The surface this nanobody covers is mostly helical, with hydrophobic side chains set among charged and polar ones. It belongs to a DUF2095 domain-containing protein from a Candidatus Bathyarchaeota archaeon.

Target sequence: MSKNGFMEFLESEAKKKPLKVEGRVNKKEVLKEAKLLANRITEEDVELIRNLWEDRDYDVIAIVLRKYGLEFKGIVYTEKLIKEFLRIVKKPEDS

Starting nanobody: DVQLQASGGGSVQAGGSLRLSCVASQNVSIFQAMGWYRQVPGSQRERVALIIDPDTVYAGSVEGRFTISRDNAKNSIYLQMNNLKPEDSAVYYCRANRRRFYWGQGTQVTVSS

Co-folded model of the target and the binder:
């Protein structure tokens, strides 16, 4: 039981930095989720993610991802996910 | 051509309140995200509060004390700051996102102990 477990989780995530060397993430899973996101996301939110990515605002990026049914799986995973996603949507759609 | 104009800063004693306003030159409903950031000299600008519909997000240090709100009729967002502490002293900036981020000019908030 954890009355403040959610707050402890948030504080832990806020203190994390990308470390120099991390274990590898599953590239097939990253690509699969990046394609799912690209298929679900609105054009407006693509641009929002691009802007948040420029600022490395990971906690707001996580909120946008949850809107589309993708759970936050850590900063390193999310970096790879967003990099793959942005590569997939690199060519802008007409808006 | 989005222009943002922030106001409402000032000096106040600890425990006091201030309300910041940010008026946009366009209807605030067009922005995917709007919010407030603050910066202390020598530090990076930090997010204080953000509206990203249907959610609001607050920095942990201000949660429960600050409230962000939007008034579409006045093309404005507000930051109600209650129970102010000296560590809340900073220059406050509003920001809005539509295709890119737009920043307002800063407004100084100074909280004396």
């Amino acid at each position: 039981m954890s009355k403040n477990g959610f707050m402890e989780f948030l504080e832990s995530e806020a203190k994390k930095k990308p470390l120099k060397v991390e274990g590898r993430v599953n590239k097939k899973e990253v690509l699969k989720e990046a394609k799912l996101l690209a298929n679900r996301i609105t054009e407006e939110d693509v641009e929002l993610i691009r802007n948040l990515w420029e600022d490395r605002d990971y906690d707001v990026i996580a909120i946008v991802l949850r809107k589309y049914g993708l759970e936050f799986k850590g900063i390193v995973y999310t970096e790879k996910l967003i990099k793959e996603f942005l590569r997939i949507v690199k060519k802008p759609e007409d808006s | 051509d989005v222009q943002l104009q922030a106001s409402g800063g000032g000096s106040v004693q600890a425990g006091g309140s201030l309300r910041l306003s940010c008026v946009a030159s366009q209807n605030v409903s067009i922005f995917q995200a709007m919010g407030w950031y603050r910066q202390v000299p020598g530090s990076q600008r930090e997010r204080v509060a953000l509206i990203i519909d249907p959610d609001t997000v607050y920095a942990g240090s201000v949660e429960g004390r600050f409230t962000i709100s939007r008034d579409n009729a006045k093309n404005s967002i507000y930051l109600q700051m209650n129970n102010l502490k000296p560590e809340d002293s900073a220059v406050y900036y509003c920001r809005a996102n539509r295709r890119r981020f737009y920043w307002g000019q800063g407004t100084q908030v100074t909280v004396s102990s």

Every structure and outcome here comes from computation, not from the bench. Residues are numbered sequentially along each chain, not by an antibody scheme. Replacements are always in the binder, and each mutant is built on and compared with the incumbent, the best design so far. We begin with a nanobody whose placement on the target is uncertain.

## Mutant 1: position 55

Asp55→Glu lengthens an acidic side chain in CDR2, with no reliable contacts to start from. Swapping it in is predicted to leave an equally good binder. The placement remains uncertain, so the extra methylene seems insufficient to settle it, and the starting design stays.

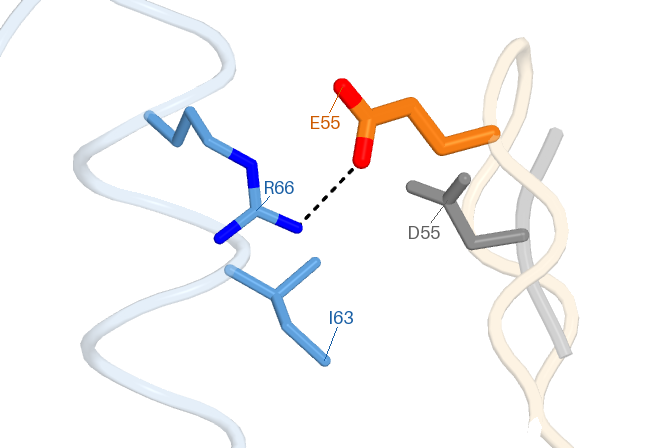
Asp55→Glu near target Ile63 and Arg66, with the old side chain gray, the new one orange and target residues blue. Each close-up shows one of several predicted models, with close polar atoms joined by dashes; the description keeps to bonds found in a majority of the models.

## Mutant 2: positions 55 and 97

Asp55→Glu returns with Asn97→Phe in CDR3, neither old residue having a dependable contact. The expectation is that the pair strengthens binding, and it becomes the incumbent. Phe97 lies against target Glu47, Leu48 and Asn51, while Glu55 grazes target Ile63 and Arg66. Since Glu55 alone changed little, the ring probably supplies the anchor, though the two may cooperate.

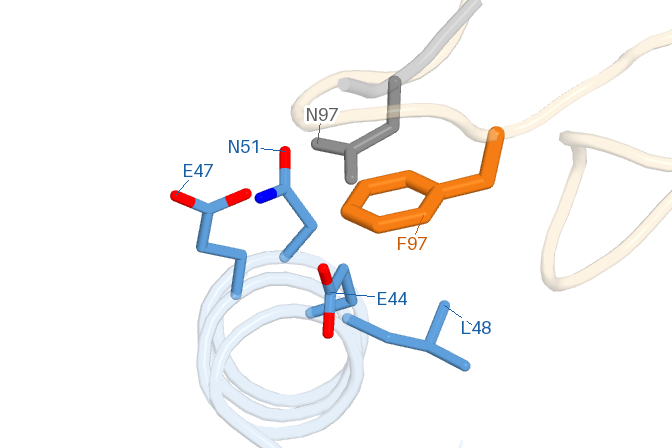
Asn97→Phe with target Glu44, Glu47, Leu48 and Asn51.

## Mutant 3: position 99

Arg99→Gly removes a CDR3 side chain that only brushes target Glu47 and Asn51. Judged against the incumbent, it confers no appreciable change in predicted binding and is not kept. The binder shifts, but glycine makes the same faint contacts, suggesting the arginine contributes little directly.

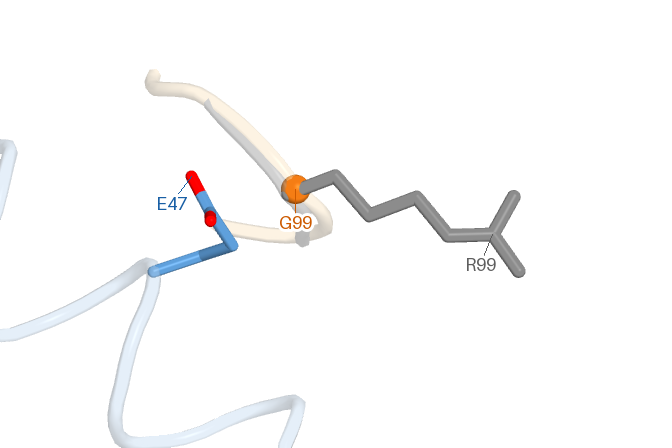
Arg99→Gly beside target Glu47.

## Mutant 4: position 33

Ala33→Leu enlarges a CDR1 residue with no steady target contact. Predicted binding increases, and the leucine is carried forward. It reaches target Leu48, probably burying hydrophobic surface that alanine could not. Elsewhere, the binder's framework Arg47 meets target Asp59, and binder Gln32 loses a hydrogen bond to the backbone of target Glu44.

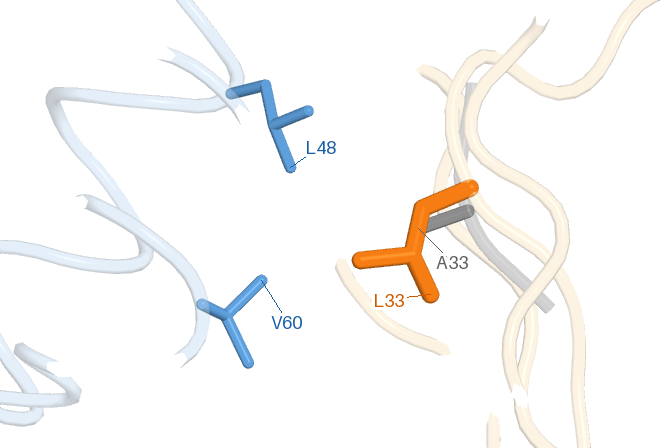
Ala33→Leu with target Leu48 and Val60.

## Mutant 5: positions 52 and 53

Ile52→Val and Asp53→Glu alter CDR2, where the isoleucine rests on target Ile63 and the aspartate makes a backbone hydrogen bond with target Lys67. The predicted binding outlook is positive, and both join the incumbent.

Val52 touches target Ile63 and Val64, while Glu53 only skims Lys67. Binder Arg47 gives up its packing against target Asp59, and it, Leu50 and Val57 all settle onto target Phe6. Better hydrophobic seating may explain the gain, but this mutant cannot apportion the credit.

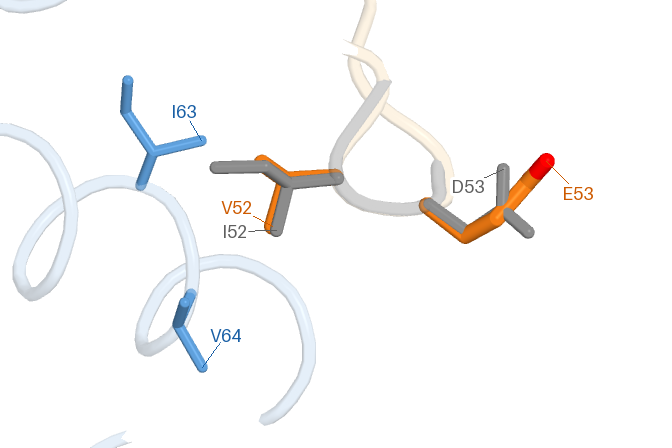
Ile52→Val and Asp53→Glu with target Ile63 and Val64, the old binder overlaid on the new pose.

## Mutant 6: positions 32 and 101

Gln32→Lys changes a CDR1 residue lying against target Glu44, and Phe101→Tyr changes a CDR3 ring lying against target Asn51 and Leu52. It would seem that together they leave predicted affinity much lower, so neither is kept.

Lys32 forms a salt bridge with target Asp45 but approaches the like-charged target Lys67. Tyr101 loses target Leu52, and the binder shifts, lifting its Arg47 and Leu50 off target Phe6. Repulsion and lost packing could both contribute.

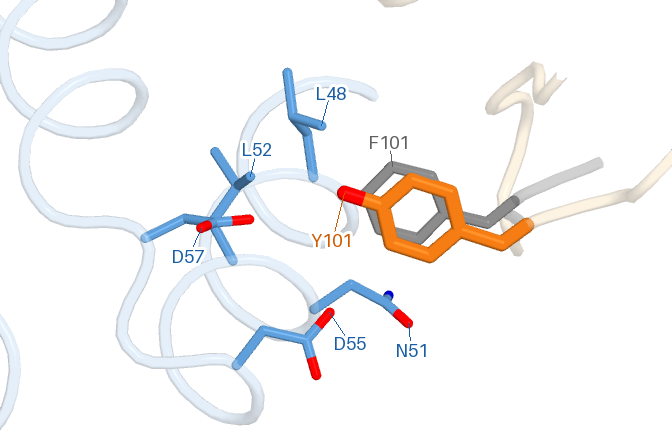
Phe101→Tyr with target Leu48, Asn51, Leu52, Asp55 and Asp57.

## Mutant 7: positions 56 and 101

Thr56→Gln changes a CDR2 residue with no steady contact, while Phe101→Tyr again alters the ring on target Asn51 and Leu52. Swapping these in is expected to give a weaker binder, and the incumbent stands. Gln56 finds no partner, Tyr101 retains only Asn51, and the binder again shifts and loses packing on target Phe6. Suspicion falls on the shared tyrosine.

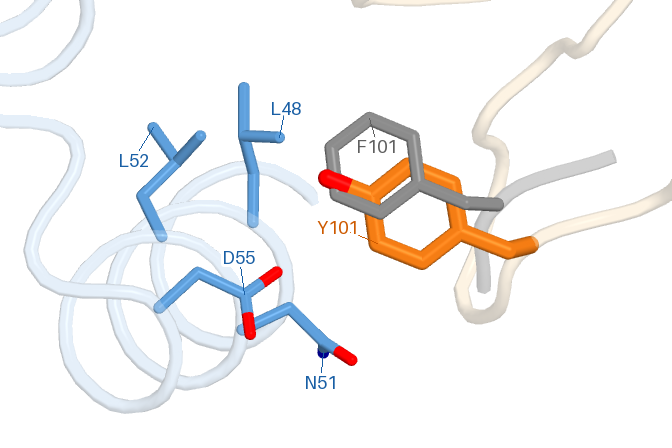
Phe101→Tyr with target Leu48, Asn51, Leu52 and Asp55.

## Mutant 8: position 101

Phe101→Tyr now comes alone, adding a hydroxyl to the ring that covers target Asn51 and Leu52. The prediction is that it weakens binding, so phenylalanine stays.

Tyr101 barely reaches either partner. Binder Arg47 and Leu50 lose target Phe6, and Leu50 also loses target Val60. The hydroxyl apparently fits poorly, disturbing packing across the interface. By comparison, Lys32 probably deepened the loss in mutant 6, whereas Gln56 mattered little in mutant 7.

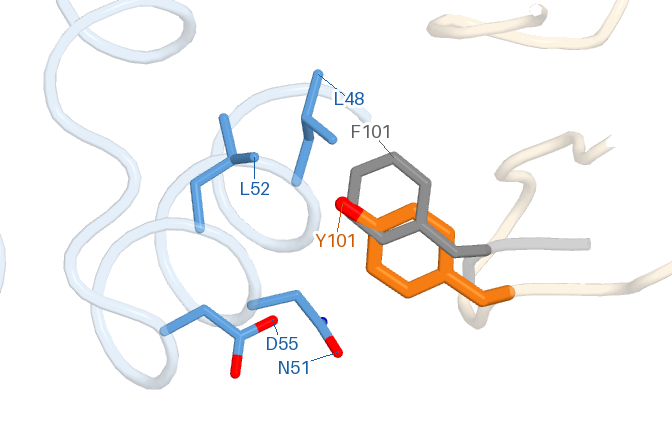
Phe101→Tyr alone, with target Leu48, Asn51, Leu52 and Asp55.

## Mutant 9: position 28

Val28→Pro changes a CDR1 residue that has no steady hold on the target. Judged against the incumbent, it confers improved predicted binding and is adopted. Proline makes no steady contact either, so contacts do not explain the gain. Its restricted backbone may help hold the loop in a useful shape.

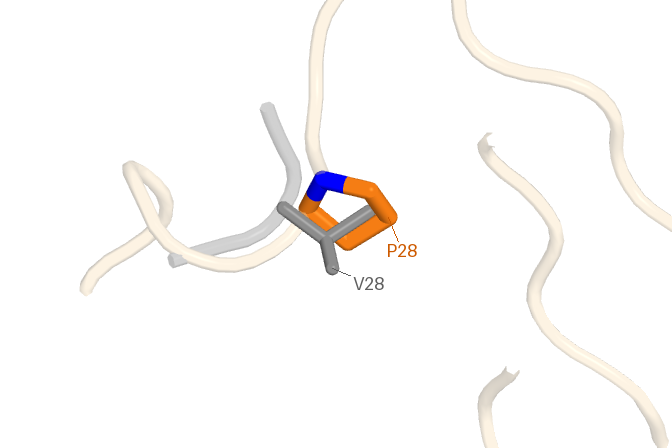
Val28→Pro, with no target residue close enough to draw.

## Mutant 10: positions 50 and 55

Leu50→Ala and Glu55→Ile both fall in CDR2. The leucine covers target Phe6 and Val60, and the glutamate by now lies against target Phe9 and Ile63 and forms a salt bridge with target Arg66. Predicted binding decreases sharply, and the pair is dropped.

Ala50 has no steady contact, Ile55 keeps only Ile63, and neighbouring contacts loosen as the binder shifts. Losing either the hydrophobic bulk or the charge pair could be responsible.

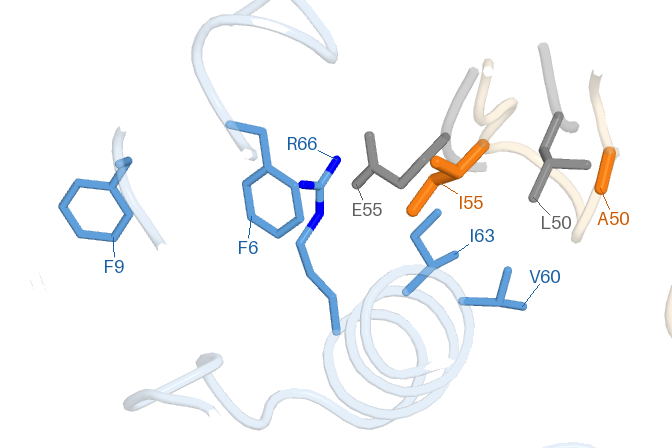
Leu50→Ala and Glu55→Ile with target Phe6, Phe9, Val60, Ile63 and Arg66.

## Mutant 11: positions 33 and 101

Leu33→Ala shortens the side chain on target Leu48, and Phe101→Gly removes the ring on target Asn51 and Leu52. The predicted outlook for binding is negative, and the incumbent remains.

Neither new residue holds a contact. In the shifted complex, binder Gln32 gains hydrogen bonds to target Glu44 and Asp45, but binder Arg47 loses its salt bridge with target Asp57. The new polar contacts apparently cannot repay the lost packing.

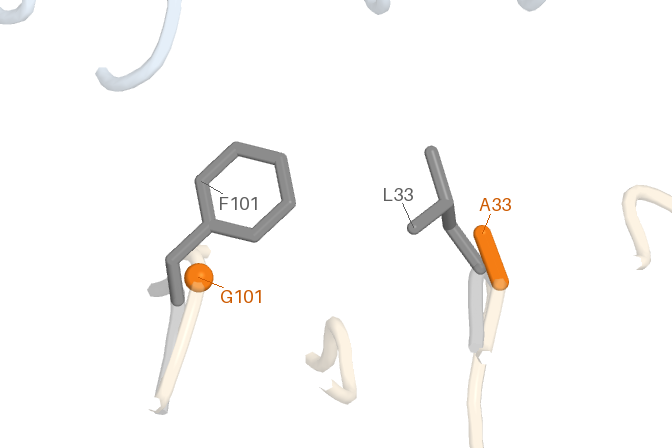
Leu33→Ala and Phe101→Gly, the old binder overlaid on the new pose, with no target residue near enough to draw.

## Mutant 12: position 97

Phe97→Tyr adds a hydroxyl to the ring against target Glu47, Leu48 and Asn51. This would seem to leave computed affinity lower, and it is not kept.

Tyr97 preserves the packing and adds hydrogen bonds to target Asn51 and the backbone of target Glu47 and Leu48, so the contacts do not explain the loss. Perhaps stripping water from the hydroxyl costs more than those bonds return.

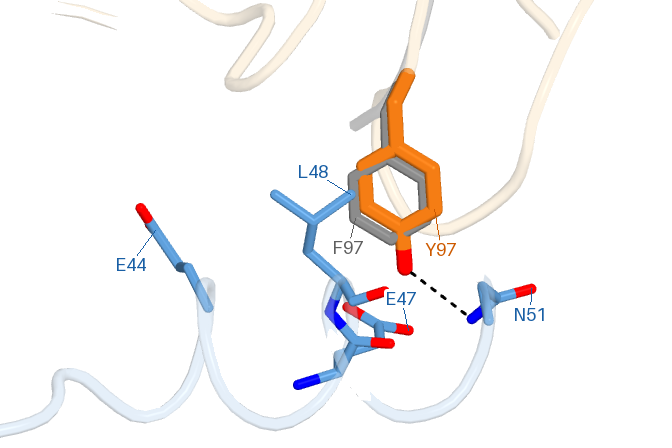
Phe97→Tyr with target Glu44, Glu47, Leu48 and Asn51.

## Mutant 13: position 52

Val52→Ile restores the original residue where valine touches target Ile63 and Val64. Swapping it back is predicted to leave a weaker binder, so valine stays.

Ile52 reaches only Ile63, and the binder shifts, taking its Arg47, Leu50 and Val57 off target Phe6. This undoes the packing gained in mutant 5 with Glu53 still present, suggesting that the smaller valine is what lets CDR2 seat closely.

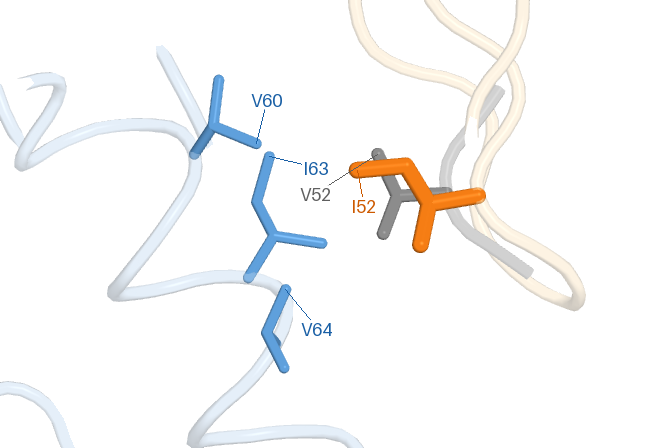
Val52→Ile with target Val60, Ile63 and Val64.

## Mutant 14: positions 95 and 97

Arg95→Asn and Phe97→Leu change two CDR3 residues, one forming a salt bridge with target Asp55 and the other resting on target Glu47, Leu48 and Asn51. The expectation is that they greatly weaken binding, and both are discarded. The binder no longer has a reliable placement. The charge and the ring may each be anchors, but their effects cannot be separated here.

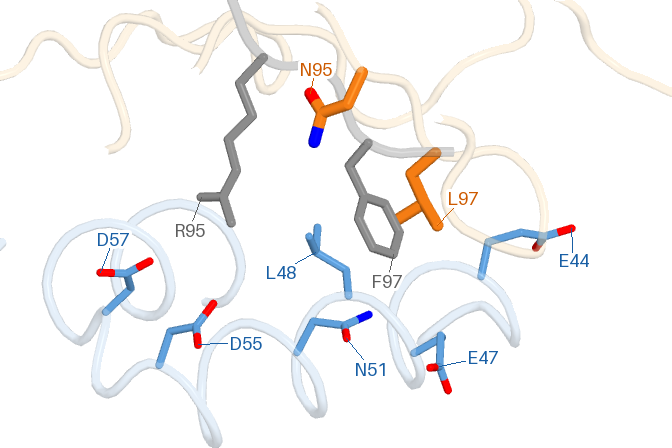
Arg95→Asn and Phe97→Leu with target Glu47, Leu48, Asn51 and Asp55.

## Mutant 15: positions 50 and 57

Leu50→Phe enlarges the residue on target Phe6 and Val60, and Val57→Ile enlarges the CDR2 residue on target Phe6, Phe9 and Ile63. Against the incumbent, they confer greatly diminished predicted binding and are dropped.

Phe50 keeps only Val60 and Ile57 only Ile63. The binder shifts, and its Glu55 parts from target Arg66. Extra bulk at either position may spoil a close fit.

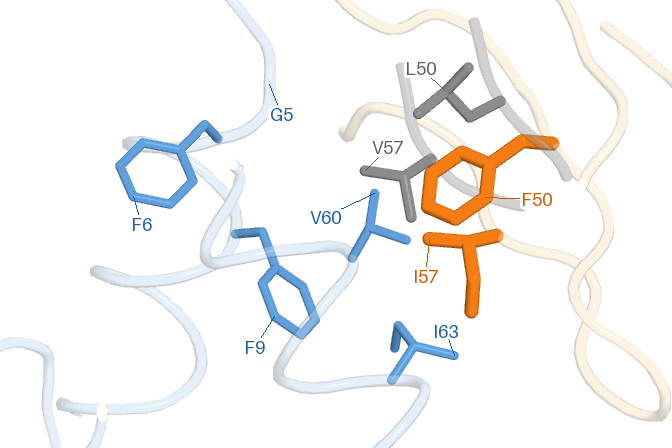
Leu50→Phe and Val57→Ile with target Phe6, Phe9, Val60 and Ile63.

## Mutant 16: positions 50 and 100

Leu50→Ser puts a small polar residue in place of the one covering target Phe6 and Val60, and Arg100→Lys changes a CDR3 residue that grazes target Asn51. Predicted binding falls steeply, and the incumbent holds.

Neither new residue makes steady contact, and binder Arg47 also loses Phe6 and Val60. Serine is the likelier cause, since leucine had more contact to lose, but it is not tested alone.

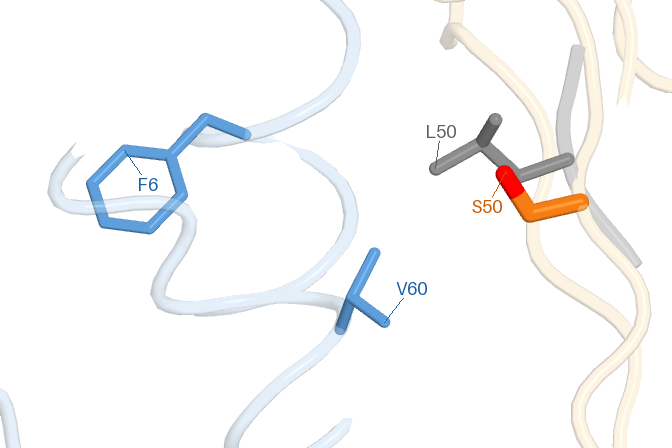
Leu50→Ser with target Phe6 and Val60.

## Mutant 17: position 101

Phe101→Thr trades the ring on target Asn51 and Leu52 for a short polar side chain. The predicted binding outlook is strongly negative, so phenylalanine remains.

Thr101 hydrogen-bonds to Asn51 but abandons Leu52. As the binder shifts, its Arg95 takes over target Asp57 from its Arg47, which also leaves target Phe6 and Val60. Like tyrosine and glycine, threonine fails to cover Leu52, which may be the common problem.

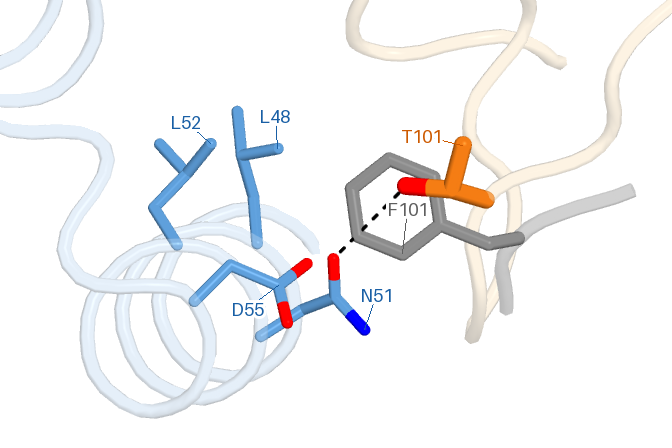
Phe101→Thr with target Leu48, Asn51, Leu52 and Asp55.

## Mutant 18: position 99

Arg99→Tyr places a ring where arginine lightly touches target Glu47 and Asn51. It would seem to leave modelled affinity lower, and arginine stays.

The local contacts remain faint, while binder Val52 loses target Val64 and binder Val57 loses target Phe9. Glycine was tolerated earlier, so the added ring is a likelier cause than the lost charge, though how it acts at that distance is unclear.

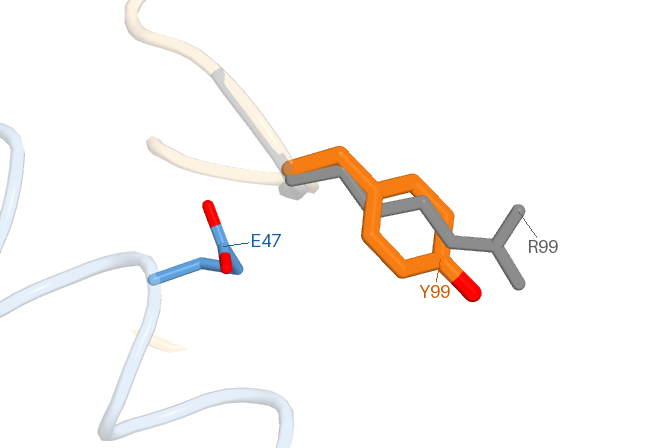
Arg99→Tyr beside target Glu47.

## Mutant 19: positions 33 and 50

Leu33→Pro changes the residue on target Leu48, and Leu50→Met the one on target Phe6 and Val60. Swapping them in is predicted to leave a much weaker binder, and neither is kept.

Pro33 still touches Leu48, but Met50 holds only Val60, and the binder shifts. Proline may distort CDR1, or methionine may fit poorly. Every replacement of Leu50 loses target Phe6, although each comes with a second change.

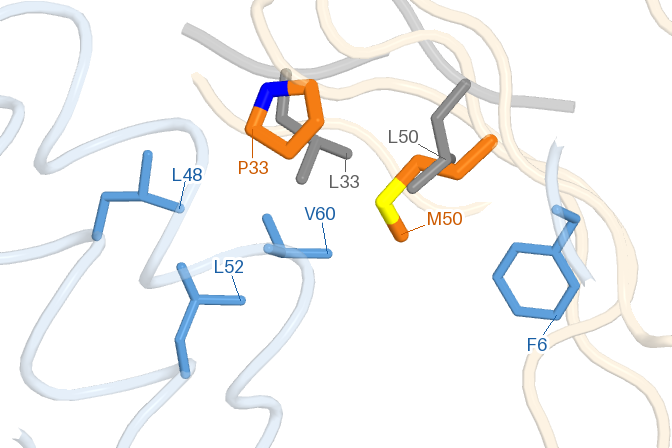
Leu33→Pro and Leu50→Met with target Phe6, Leu48, Leu52 and Val60.

## What this target wants

The best design overall is mutant 9, carrying Val28→Pro, Ala33→Leu, Ile52→Val, Asp53→Glu, Asp55→Glu and Asn97→Phe. It is predicted to bind far better than the start, with a confidently modelled interface.

Final nanobody: DVQLQASGGGSVQAGGSLRLSCVASQNPSIFQLMGWYRQVPGSQRERVALIVEPETVYAGSVEGRFTISRDNAKNSIYLQMNNLKPEDSAVYYCRAFRRRFYWGQGTQVTVSS

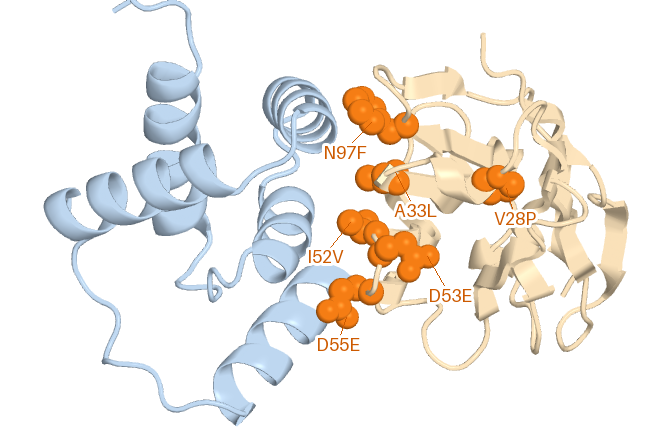
The whole final complex, with the target pale blue, the binder pale orange and side chains that differ from the start as orange spheres.

The predictions favor closely fitted hydrophobic side chains on neighbouring patches. On one, binder Leu33 and Phe97 meet target Leu48, and binder Phe101 covers target Asn51 and Leu52. On the other, the modest aliphatic side chains of binder Leu50, Val52 and Val57 fit against target Phe6, Phe9, Val60, Ile63 and Val64.

Complementary charges border this packing, though none is tested by a lone change in the final interface. Binder Arg47 pairs with target Asp57 and Asp59 while also resting on target Phe6 and Val60, binder Arg95 pairs with target Asp55, and binder Glu55 with target Arg66. Away from the contacts, proline is favored at binder position 28.

The predictions argue against hydroxyl-bearing residues at binder positions 97 and 101, extra bulk at 52, tyrosine at 99 and, less certainly, lysine at 32 or any departure from Leu50. Above all, they favor keeping the binder seated on target Phe6, and they do not reward trading hydrophobic fit for new hydrogen bonds.